# A two-helix minibinder against a Parachlamydiales homeodomain-type protein

The target was a homeodomain phBC6A51-type domain-containing protein from Parachlamydiales, possibly one domain of a longer chain. Every structure and every verdict on binding below was computed, and nothing was measured in a laboratory.

Target sequence: MTNDDVLSPKQRSVLPIFCTQLNIEKACAEAGISKQTFYQWMKNPQFKRELWRMRRAIGTQSIEQLKIESKRAADTLTELLDPQNPPGVRRAAANDILNYVLKFRENESLLFEMYEED

Starting minibinder, 68 residues: MSASEKLRKSFEDQLSALKSDLSDAKKINEDNGGDSESDKRGIRLLERAIRYFENALQSLAIYMFLMS

Backbone model:
């Protein structure tokens, strides 16, 4: 029920900041609270549960976005080989692709490991 | 090194190579008068590739932060 799950207005307003801001000091500054206040709120099971729920959802979305961007990057590297592109660009792209291919299976395995670590 | 740290380094290395490629492509385009559709196409593709790798690194950074 929303009343039992409702955090204070301030607590609810800061949740997105702590889900997206990578630096804890900056996140607290943006939220207008001290680190001590944040750590006190993390002792509240409701606040902790809601923060981790948001973080898990964003983390899953971030891995999916990483896959999408990685595929787009790889496709663009292939497009750089197009005969319409300048010879220098094509040569550089071929070298980049060869280095990428040598790491391709490793990168795929790393993405898989990241999912399993969740 | 963790799987995510290894992947970050792989993307950072690729990004560094692409930025060097872009610098070279812009120099050649400038030397050719800036008028070649072929040169412009190469530059646009390089800029796009760089953007995608930067977006991937941002997504990876968010993931690494949330899982720390």
């Amino acid at each position: 029920m929303t009343n039992d799950d409702v955090l204070s207005p301030k607590q609810r307003s800061v949740l997105p900041i702590f889900c997206t801001q990578l630096n804890i000091e900056k996140a607290c500054a943006e939220a207008g609270i001290s680190k001590q206040t944040f750590y006190q709120w993390m002792k509240n099971p409701q606040f902790k549960r809601e923060l981790w729920r948001m973080r898990r959802a964003i983390g899953t979305q971030s891995i999916e976005q990483l896959k999408i961007e990685s595929k787009r990057a790889a496709d663009t590297l292939t497009e750089l080989l197009d005969p319409q592109n300048p010879p220098g660009v094509r040569r550089a792209a071929a070298n980049d692709i060869l280095n990428y291919v040598l790491k391709f299976r490793e990168n795929e395995s790393l993405l898989f490991e990241m999912y399993e670590e969740d | 090194m963790s799987a995510s740290e290894k992947l970050r380094k792989s993307f950072e290395d690729q990004l560094s190579a692409l930025k060097s490629d872009l610098s070279d492509a812009k120099k050649i385009n400038e030397d050719n008068g800036g008028d070649s559709e072929s040169d412009k196409r190469g530059i646009r593709l390089l800029e796009r590739a760089i953007r995608y790798f930067e977006n991937a690194l941002q997504s990876l950074a968010i993931y690494m932060f949330l899982m720390s």

The target site was mostly helical. It mixed nonpolar side chains (I63, L66, L77, L80, L110, M114) with acids (E69, E79, D82, D96, E106) and a few basic residues (R55, R72, K103). The binder met it with two helices. On helix 1, L7 lay against target N107, L110 and L111, F11 against L66, and L18 against L77. On helix 2, L45 and L46 covered L80, R48 formed a salt bridge with E79, F53 met A73 and L77, and L66 sat among C19, R55 and I58. Each mutant below was built on the running best, which at first was the starting design.

## L66F, near the end of helix 2

The mutation L66->F left predicted affinity about level, and the starting design stayed the running best. Binder L66 had touched target C19, R55 and I58. F66 kept all three and added L22, while binder Y63 lost its hydrogen bond to D118. One nonpolar side chain had replaced another, which may be why so little changed.

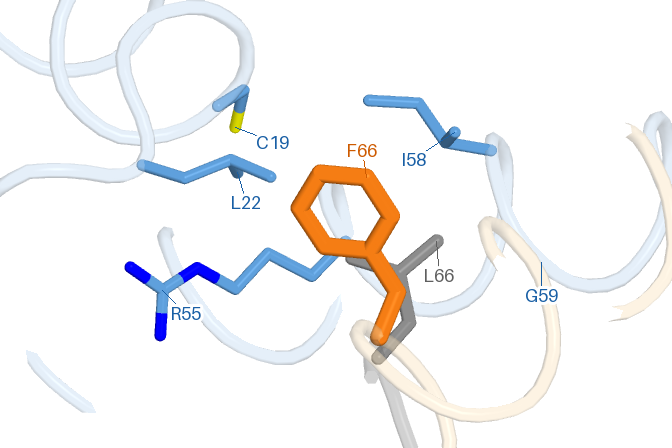
The L66->F mutation, with the old side chain in gray, the new one in orange and target residues C19, L22, R55, I58 and G59 in blue. Throughout, dashed lines are the polar contacts of just the one model drawn; the discussion ignores those that don't recur across predictions.

## L45K, early in helix 2

With L45->K, the modelled interface deteriorated severely, so the mutation was dropped. Both L45 and K45 lay against target E79 and L80. The lysine's charge could have suited E79, but it probably sat poorly against nonpolar L80. Contacts elsewhere shifted too, including the loss of R41 packing against D82.

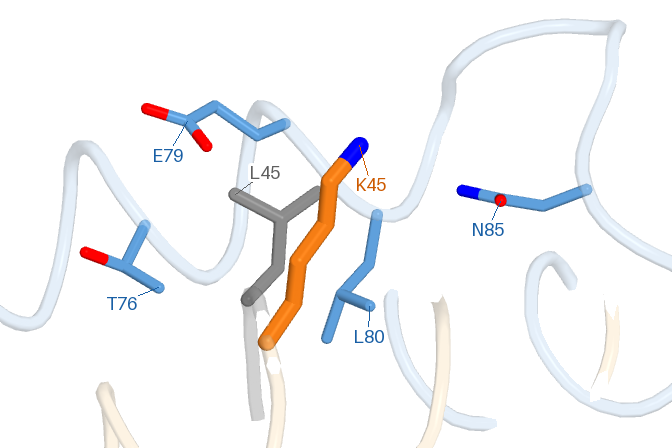
The L45->K mutation beside target residues T76, E79, L80 and N85.

## F53L, middle of helix 2

Predicted affinity was essentially unchanged by F53->L, and the running best stood. F53 had covered target A73 and L77; the smaller L53 kept only A73. Binder L60 also lost its contacts with L66 and M114, while F11 gained S70 and L18 gained D96. The contacts alone do not say why these shifts balanced out.

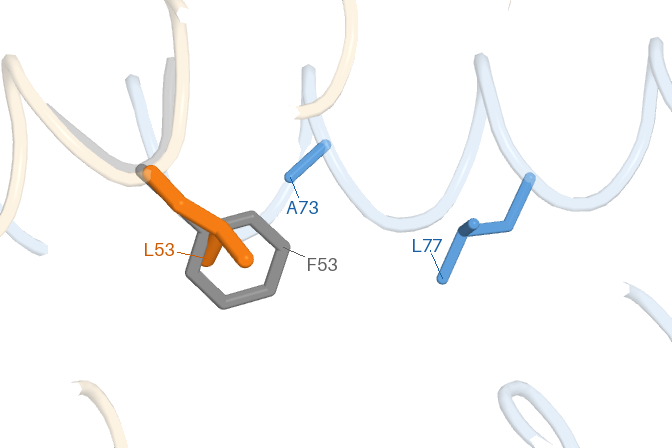
The F53->L mutation beside target residues A73 and L77.

## R48D, on helix 2

R48->D lowered predicted affinity, and the mutant was set aside. R48 had rested on target T76 and formed a salt bridge with E79. D48 made only marginal contact with T76, and the salt bridge was gone. Putting an acid where a base had paired with an acid probably explains the loss.

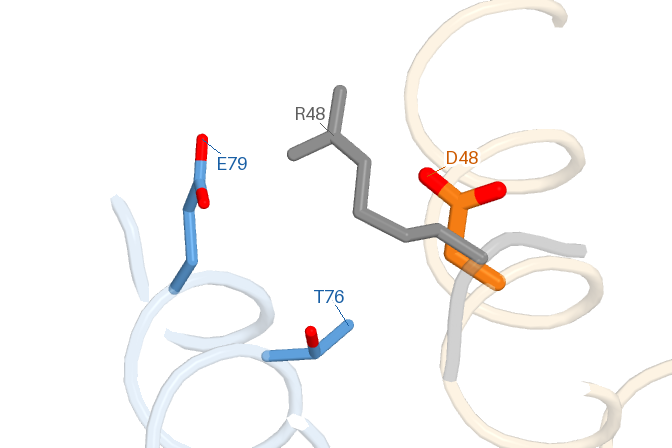
The R48->D mutation beside target residues T76 and E79.

## L7F, early in helix 1

The L7->F mutant matched the running best in predicted affinity without displacing it. L7 had contacted target N107, L110 and L111. F7 kept N107 and L110, gave up L111, and reached L66 and M114. Nearby, binder S4 lost its contact with M114. The site seemed to accept either nonpolar side chain here.

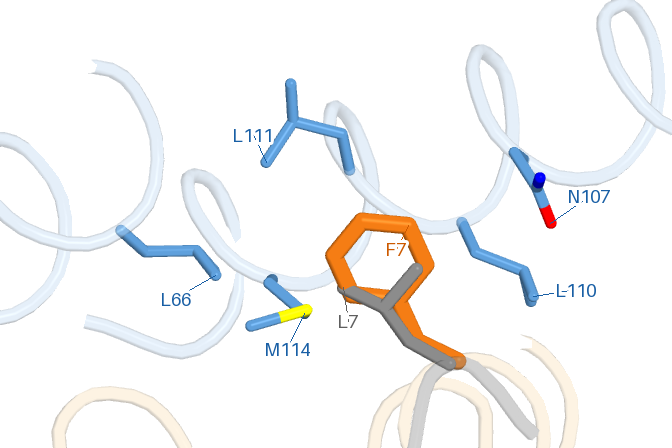
The L7->F mutation beside target residues L66, N107, L110, L111 and M114.

## A56P, on helix 2

A56->P caused a very large fall in predicted affinity, and the design was not carried forward. A56 had only grazed target L66, E69 and S70, so little direct contact was at stake. The mutant, however, could not be placed on the target with any confidence. Proline disrupts helices, which probably mattered more than any contact the alanine had made.

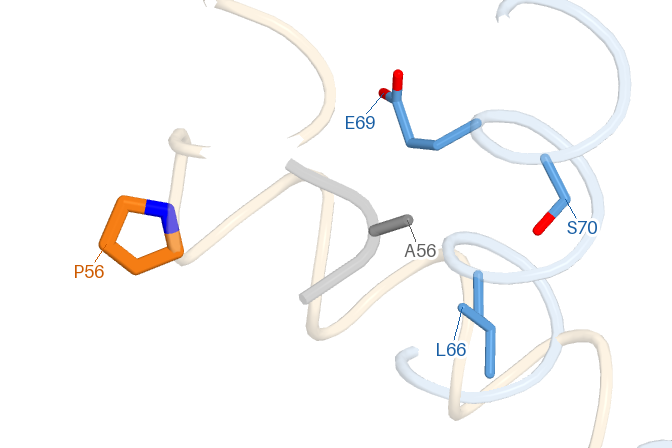
The A56->P mutation, laid onto the earlier design's pose, beside target residues L66, E69 and S70.

## A56E, at the same position

A56->E also worsened the modelled interface, though less drastically, and alanine was retained. E56 made more contact than A56 had: it lay against target L66, E69 and S70 and hydrogen-bonded to both the side chain and the backbone of S70. Those gains did not pay off, perhaps because the new negative charge sat beside E69, another acid.

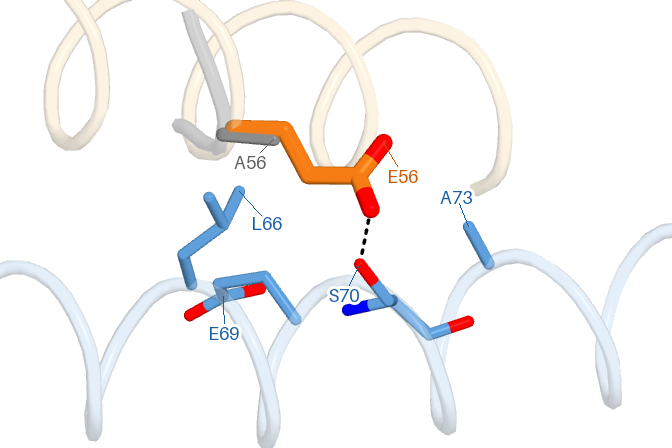
The A56->E mutation beside target residues L66, E69, S70 and A73.

## L18D, late in helix 1

Predicted affinity fell with L18->D, and the running best was unchanged. L18 had packed against target L77. D18 lost that contact and came close to D96, which carries the same charge. Repulsion between the two acids is a likely reason, alongside the lost nonpolar contact.

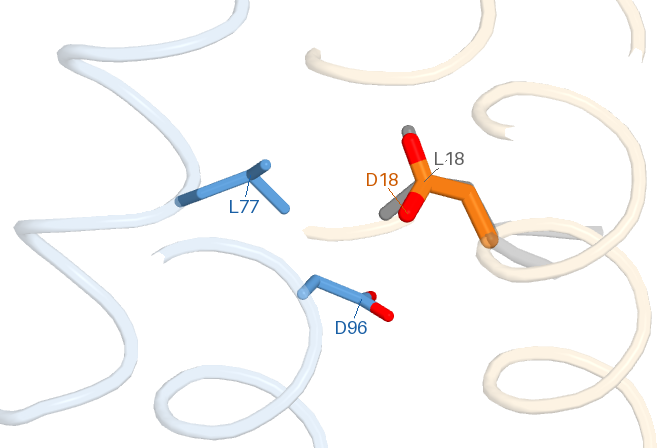
The L18->D mutation beside target residues L77 and D96.

## L66I, returning to the end of helix 2

L66->I made no real difference to predicted affinity, so L66 remained in the running best. I66 kept the contacts with target R55 and I58 but lost C19. Binder Y63 again lost its hydrogen bond to D118. As with phenylalanine, the replacement was nonpolar, and that seemed to be enough.

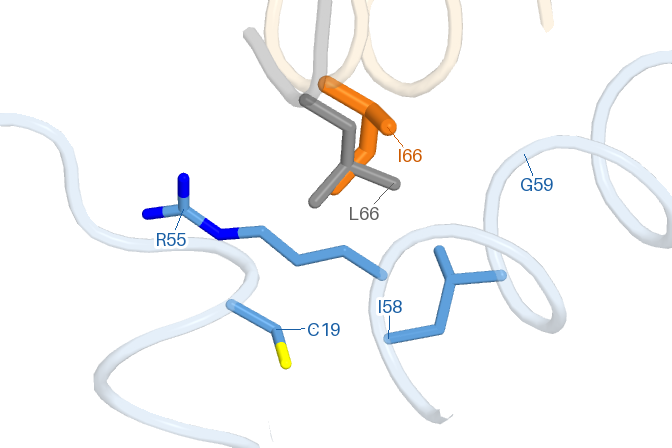
The L66->I mutation beside target residues C19, R55, I58 and G59.

## S38Q, at the start of helix 2

S38->Q left the modelled interface about as good as before, and it was not adopted. The side chain of S38 had hydrogen-bonded to the backbone of target Q84. Q38 kept that bond, added one to the backbone of N85, and packed against Q84, N85 and P86. More contact with this loop brought no predicted gain, and the contacts do not explain why.

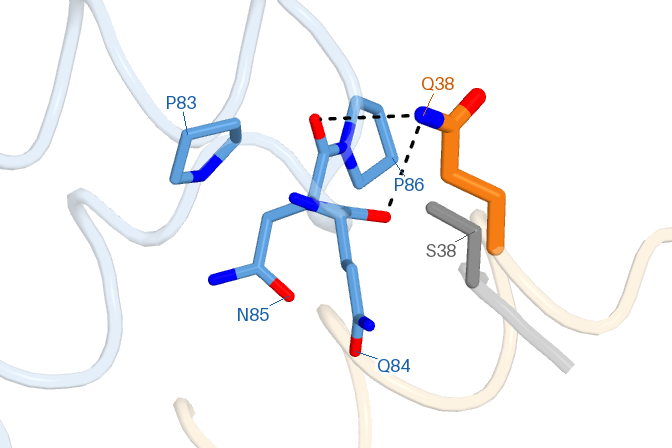
The S38->Q mutation beside target residues P83, Q84, N85 and P86.

## L18A, returning to helix 1

L18->A raised predicted affinity and became the new running best. The smaller A18 gave up the contact with target L77 and only grazed D96. Elsewhere, L7 gained M114, F11 gained S70, and N55 gained a hydrogen bond to E69, while S38 lost its bond to the Q84 backbone. A small, uncharged side chain may simply have suited the space near D96 better, but the local contacts do not account for the gain.

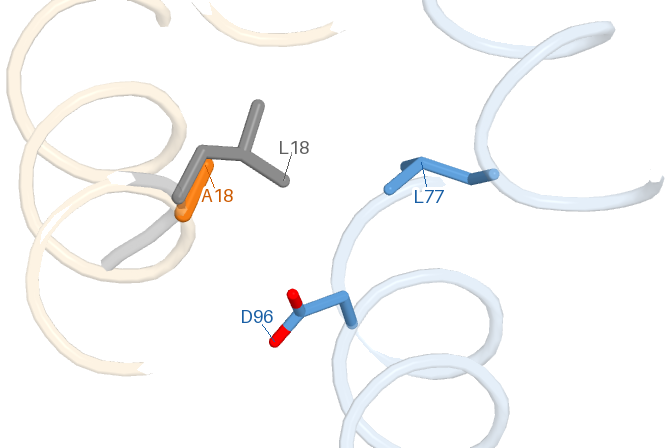
The L18->A mutation beside target residues L77 and D96.

## S10N, on helix 1

Added to L18->A, S10->N improved the modelled interface again, and the running best now carried both mutations. S10 had hydrogen-bonded to target N107. N10 kept that bond, added one to E106, and packed against K103. Its larger polar side chain probably suited this polar stretch of the target better.

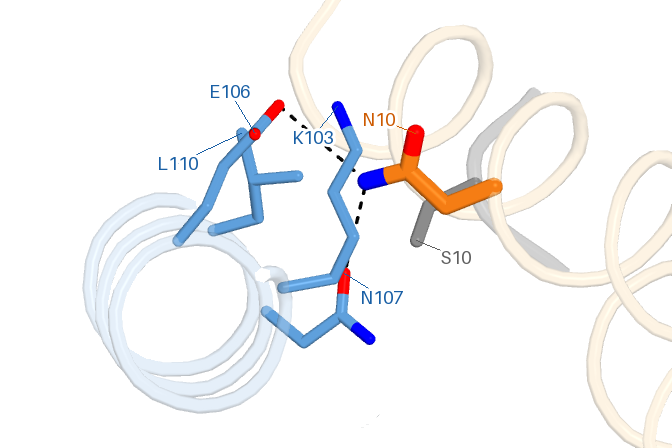
The S10->N mutation beside target residues K103, E106, N107 and L110.

## F11Y, one position along

F11->Y brought a steep drop in predicted affinity, and phenylalanine was kept. Both side chains lay against target L66 and S70, and Y11 also hydrogen-bonded to S70. The added polar hydroxyl probably cost more than that bond returned. Binder N55 also lost its hydrogen bond to E69.

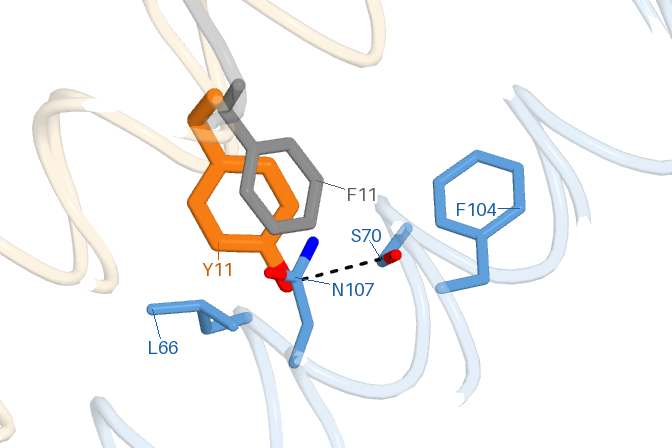
The F11->Y mutation beside target residues L66, S70, F104 and N107.

## F11L, at the same position

Predicted affinity fell here too, by less than with tyrosine, and F11->L was rejected. L11 only skimmed target L66 and S70, which F11 had covered properly. The hydrogen bonds from N10 to E106 and from N55 to E69 also disappeared. Losing the bulk of the aromatic ring is the likeliest cause.

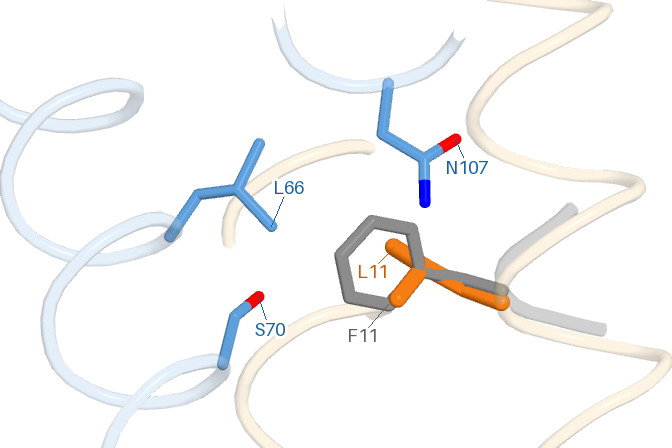
The F11->L mutation beside target residues L66, S70 and N107.

## K6R, early in helix 1

K6->R kept predicted affinity level, and K6 stayed in the running best. Both side chains packed against target L110, and R6 added a salt bridge with E106. Since the positive charge was the same before and after, a small effect was plausible, though the contacts do not show why the salt bridge added nothing.

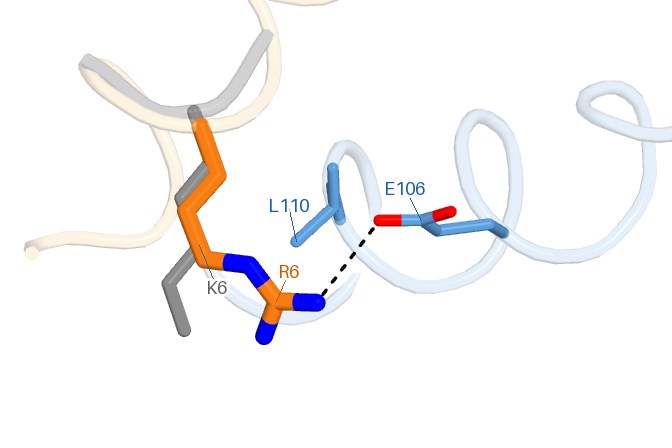
The K6->R mutation beside target residues E106 and L110.

## S4A, near the start of helix 1

S4->A had no appreciable effect on the modelled interface, and the running best was retained. Serine and alanine both rested on target M114. The serine's hydroxyl had made no recorded hydrogen bond to the target, so its removal probably cost little.

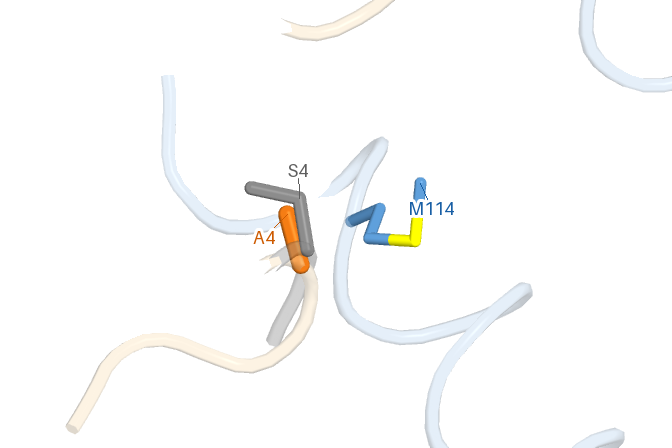
The S4->A mutation beside target residue M114.

## Q14N, on helix 1

Q14->N also left predicted affinity where it was, and Q14 was kept. Q14 had packed against target Y100, which the shorter N14 hardly reached. Elsewhere, Y63 gained a hydrogen bond to D118 and F65 a contact with T20. The Y100 contact therefore appeared to contribute little.

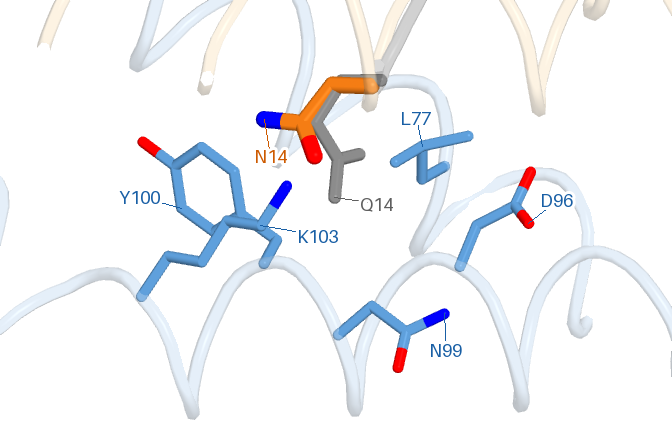
The Q14->N mutation beside target residues L77, D96, N99, Y100 and K103.

## L60K, late in helix 2

L60->K sharply damaged the modelled interface and was discarded. L60 had made only light contact with target I63, L66 and M114, yet K60 held no steady contact at all. Binder Y63 also lost its hydrogen bond to the M114 backbone. A charged side chain was probably a poor match for these nonpolar neighbors.

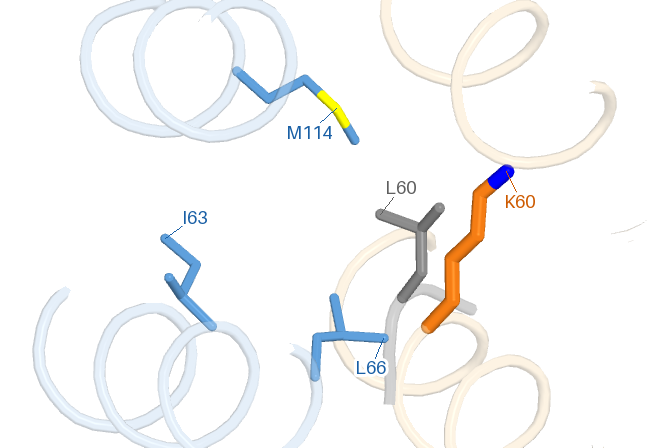
The L60->K mutation beside target residues I63, L66 and M114.

## L45S, returning to early helix 2

L45->S sent predicted affinity down steeply, so L45 stayed. In the running best, L45 covered target T76, E79 and L80; S45 kept only L80. Serine is smaller and more polar, and the lost nonpolar surface probably explains much of the decline. N55 also lost its hydrogen bond to E69.

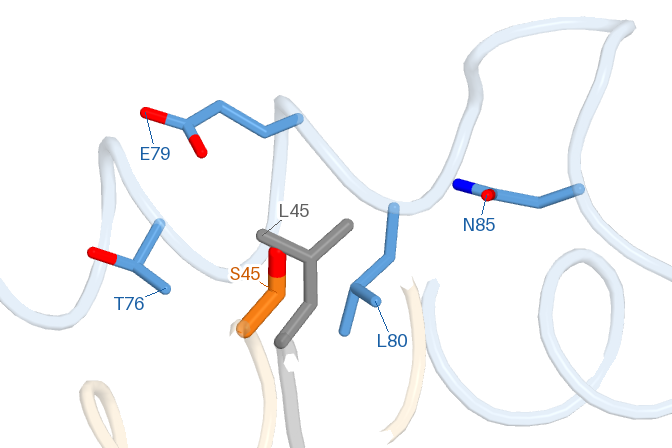
The L45->S mutation beside target residues T76, E79, L80 and N85.

## The overall best design

The overall best was the starting design with L18->A + S10->N. Its predicted affinity was far above the start, and its modelled pose was confident.

Final sequence: MSASEKLRKNFEDQLSAAKSDLSDAKKINEDNGGDSESDKRGIRLLERAIRYFENALQSLAIYMFLMS

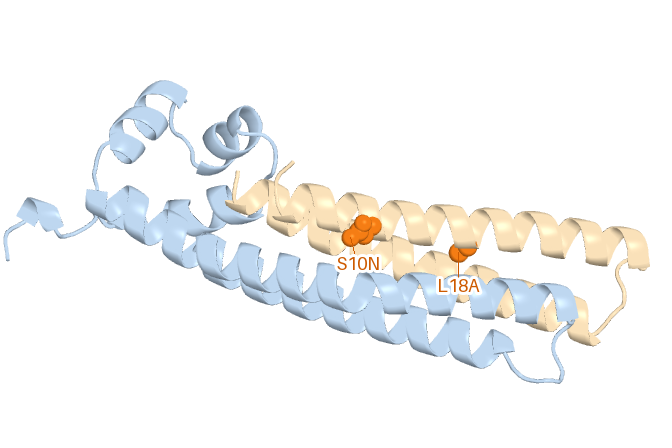
The whole final complex, with the target in pale blue, the binder in pale orange and the side chains that differ from the start as orange spheres.

## What this target wants from a binder

The predictions favored a nonpolar core on helix 2. Position 45 needed leucine against target T76, E79 and L80, since both lysine and serine were costly. Position 60 also favored leucine over lysine near I63, L66 and M114, even though its contacts were light. Position 66 was more tolerant: leucine, phenylalanine and isoleucine performed alike near R55 and I58. Position 53 accepted phenylalanine or leucine.

On helix 1, position 11 called for phenylalanine against L66 and S70, as neither tyrosine nor leucine served as well. Position 7 accepted leucine or phenylalanine. Position 10 favored asparagine, which could reach K103, E106 and N107. Position 18 favored alanine over leucine, with aspartate a poor choice near D96, although the reason for alanine's advantage remained uncertain.

Charge had to match its surroundings. Arginine at position 48 suited E79, and aspartate there did not. Position 56 was best left as alanine: proline probably threatened the helix, and glutamate lowered predicted affinity despite its added hydrogen bonds. Positions 4, 6, 14 and 38 tolerated the modest changes tried, so they offered freedom but no predicted gain.

The broader lesson is that extra contacts were a weak guide by themselves. The predictions favored keeping the nonpolar core, matching charges to the target's acids, and avoiding new polar groups where they would crowd nonpolar side chains.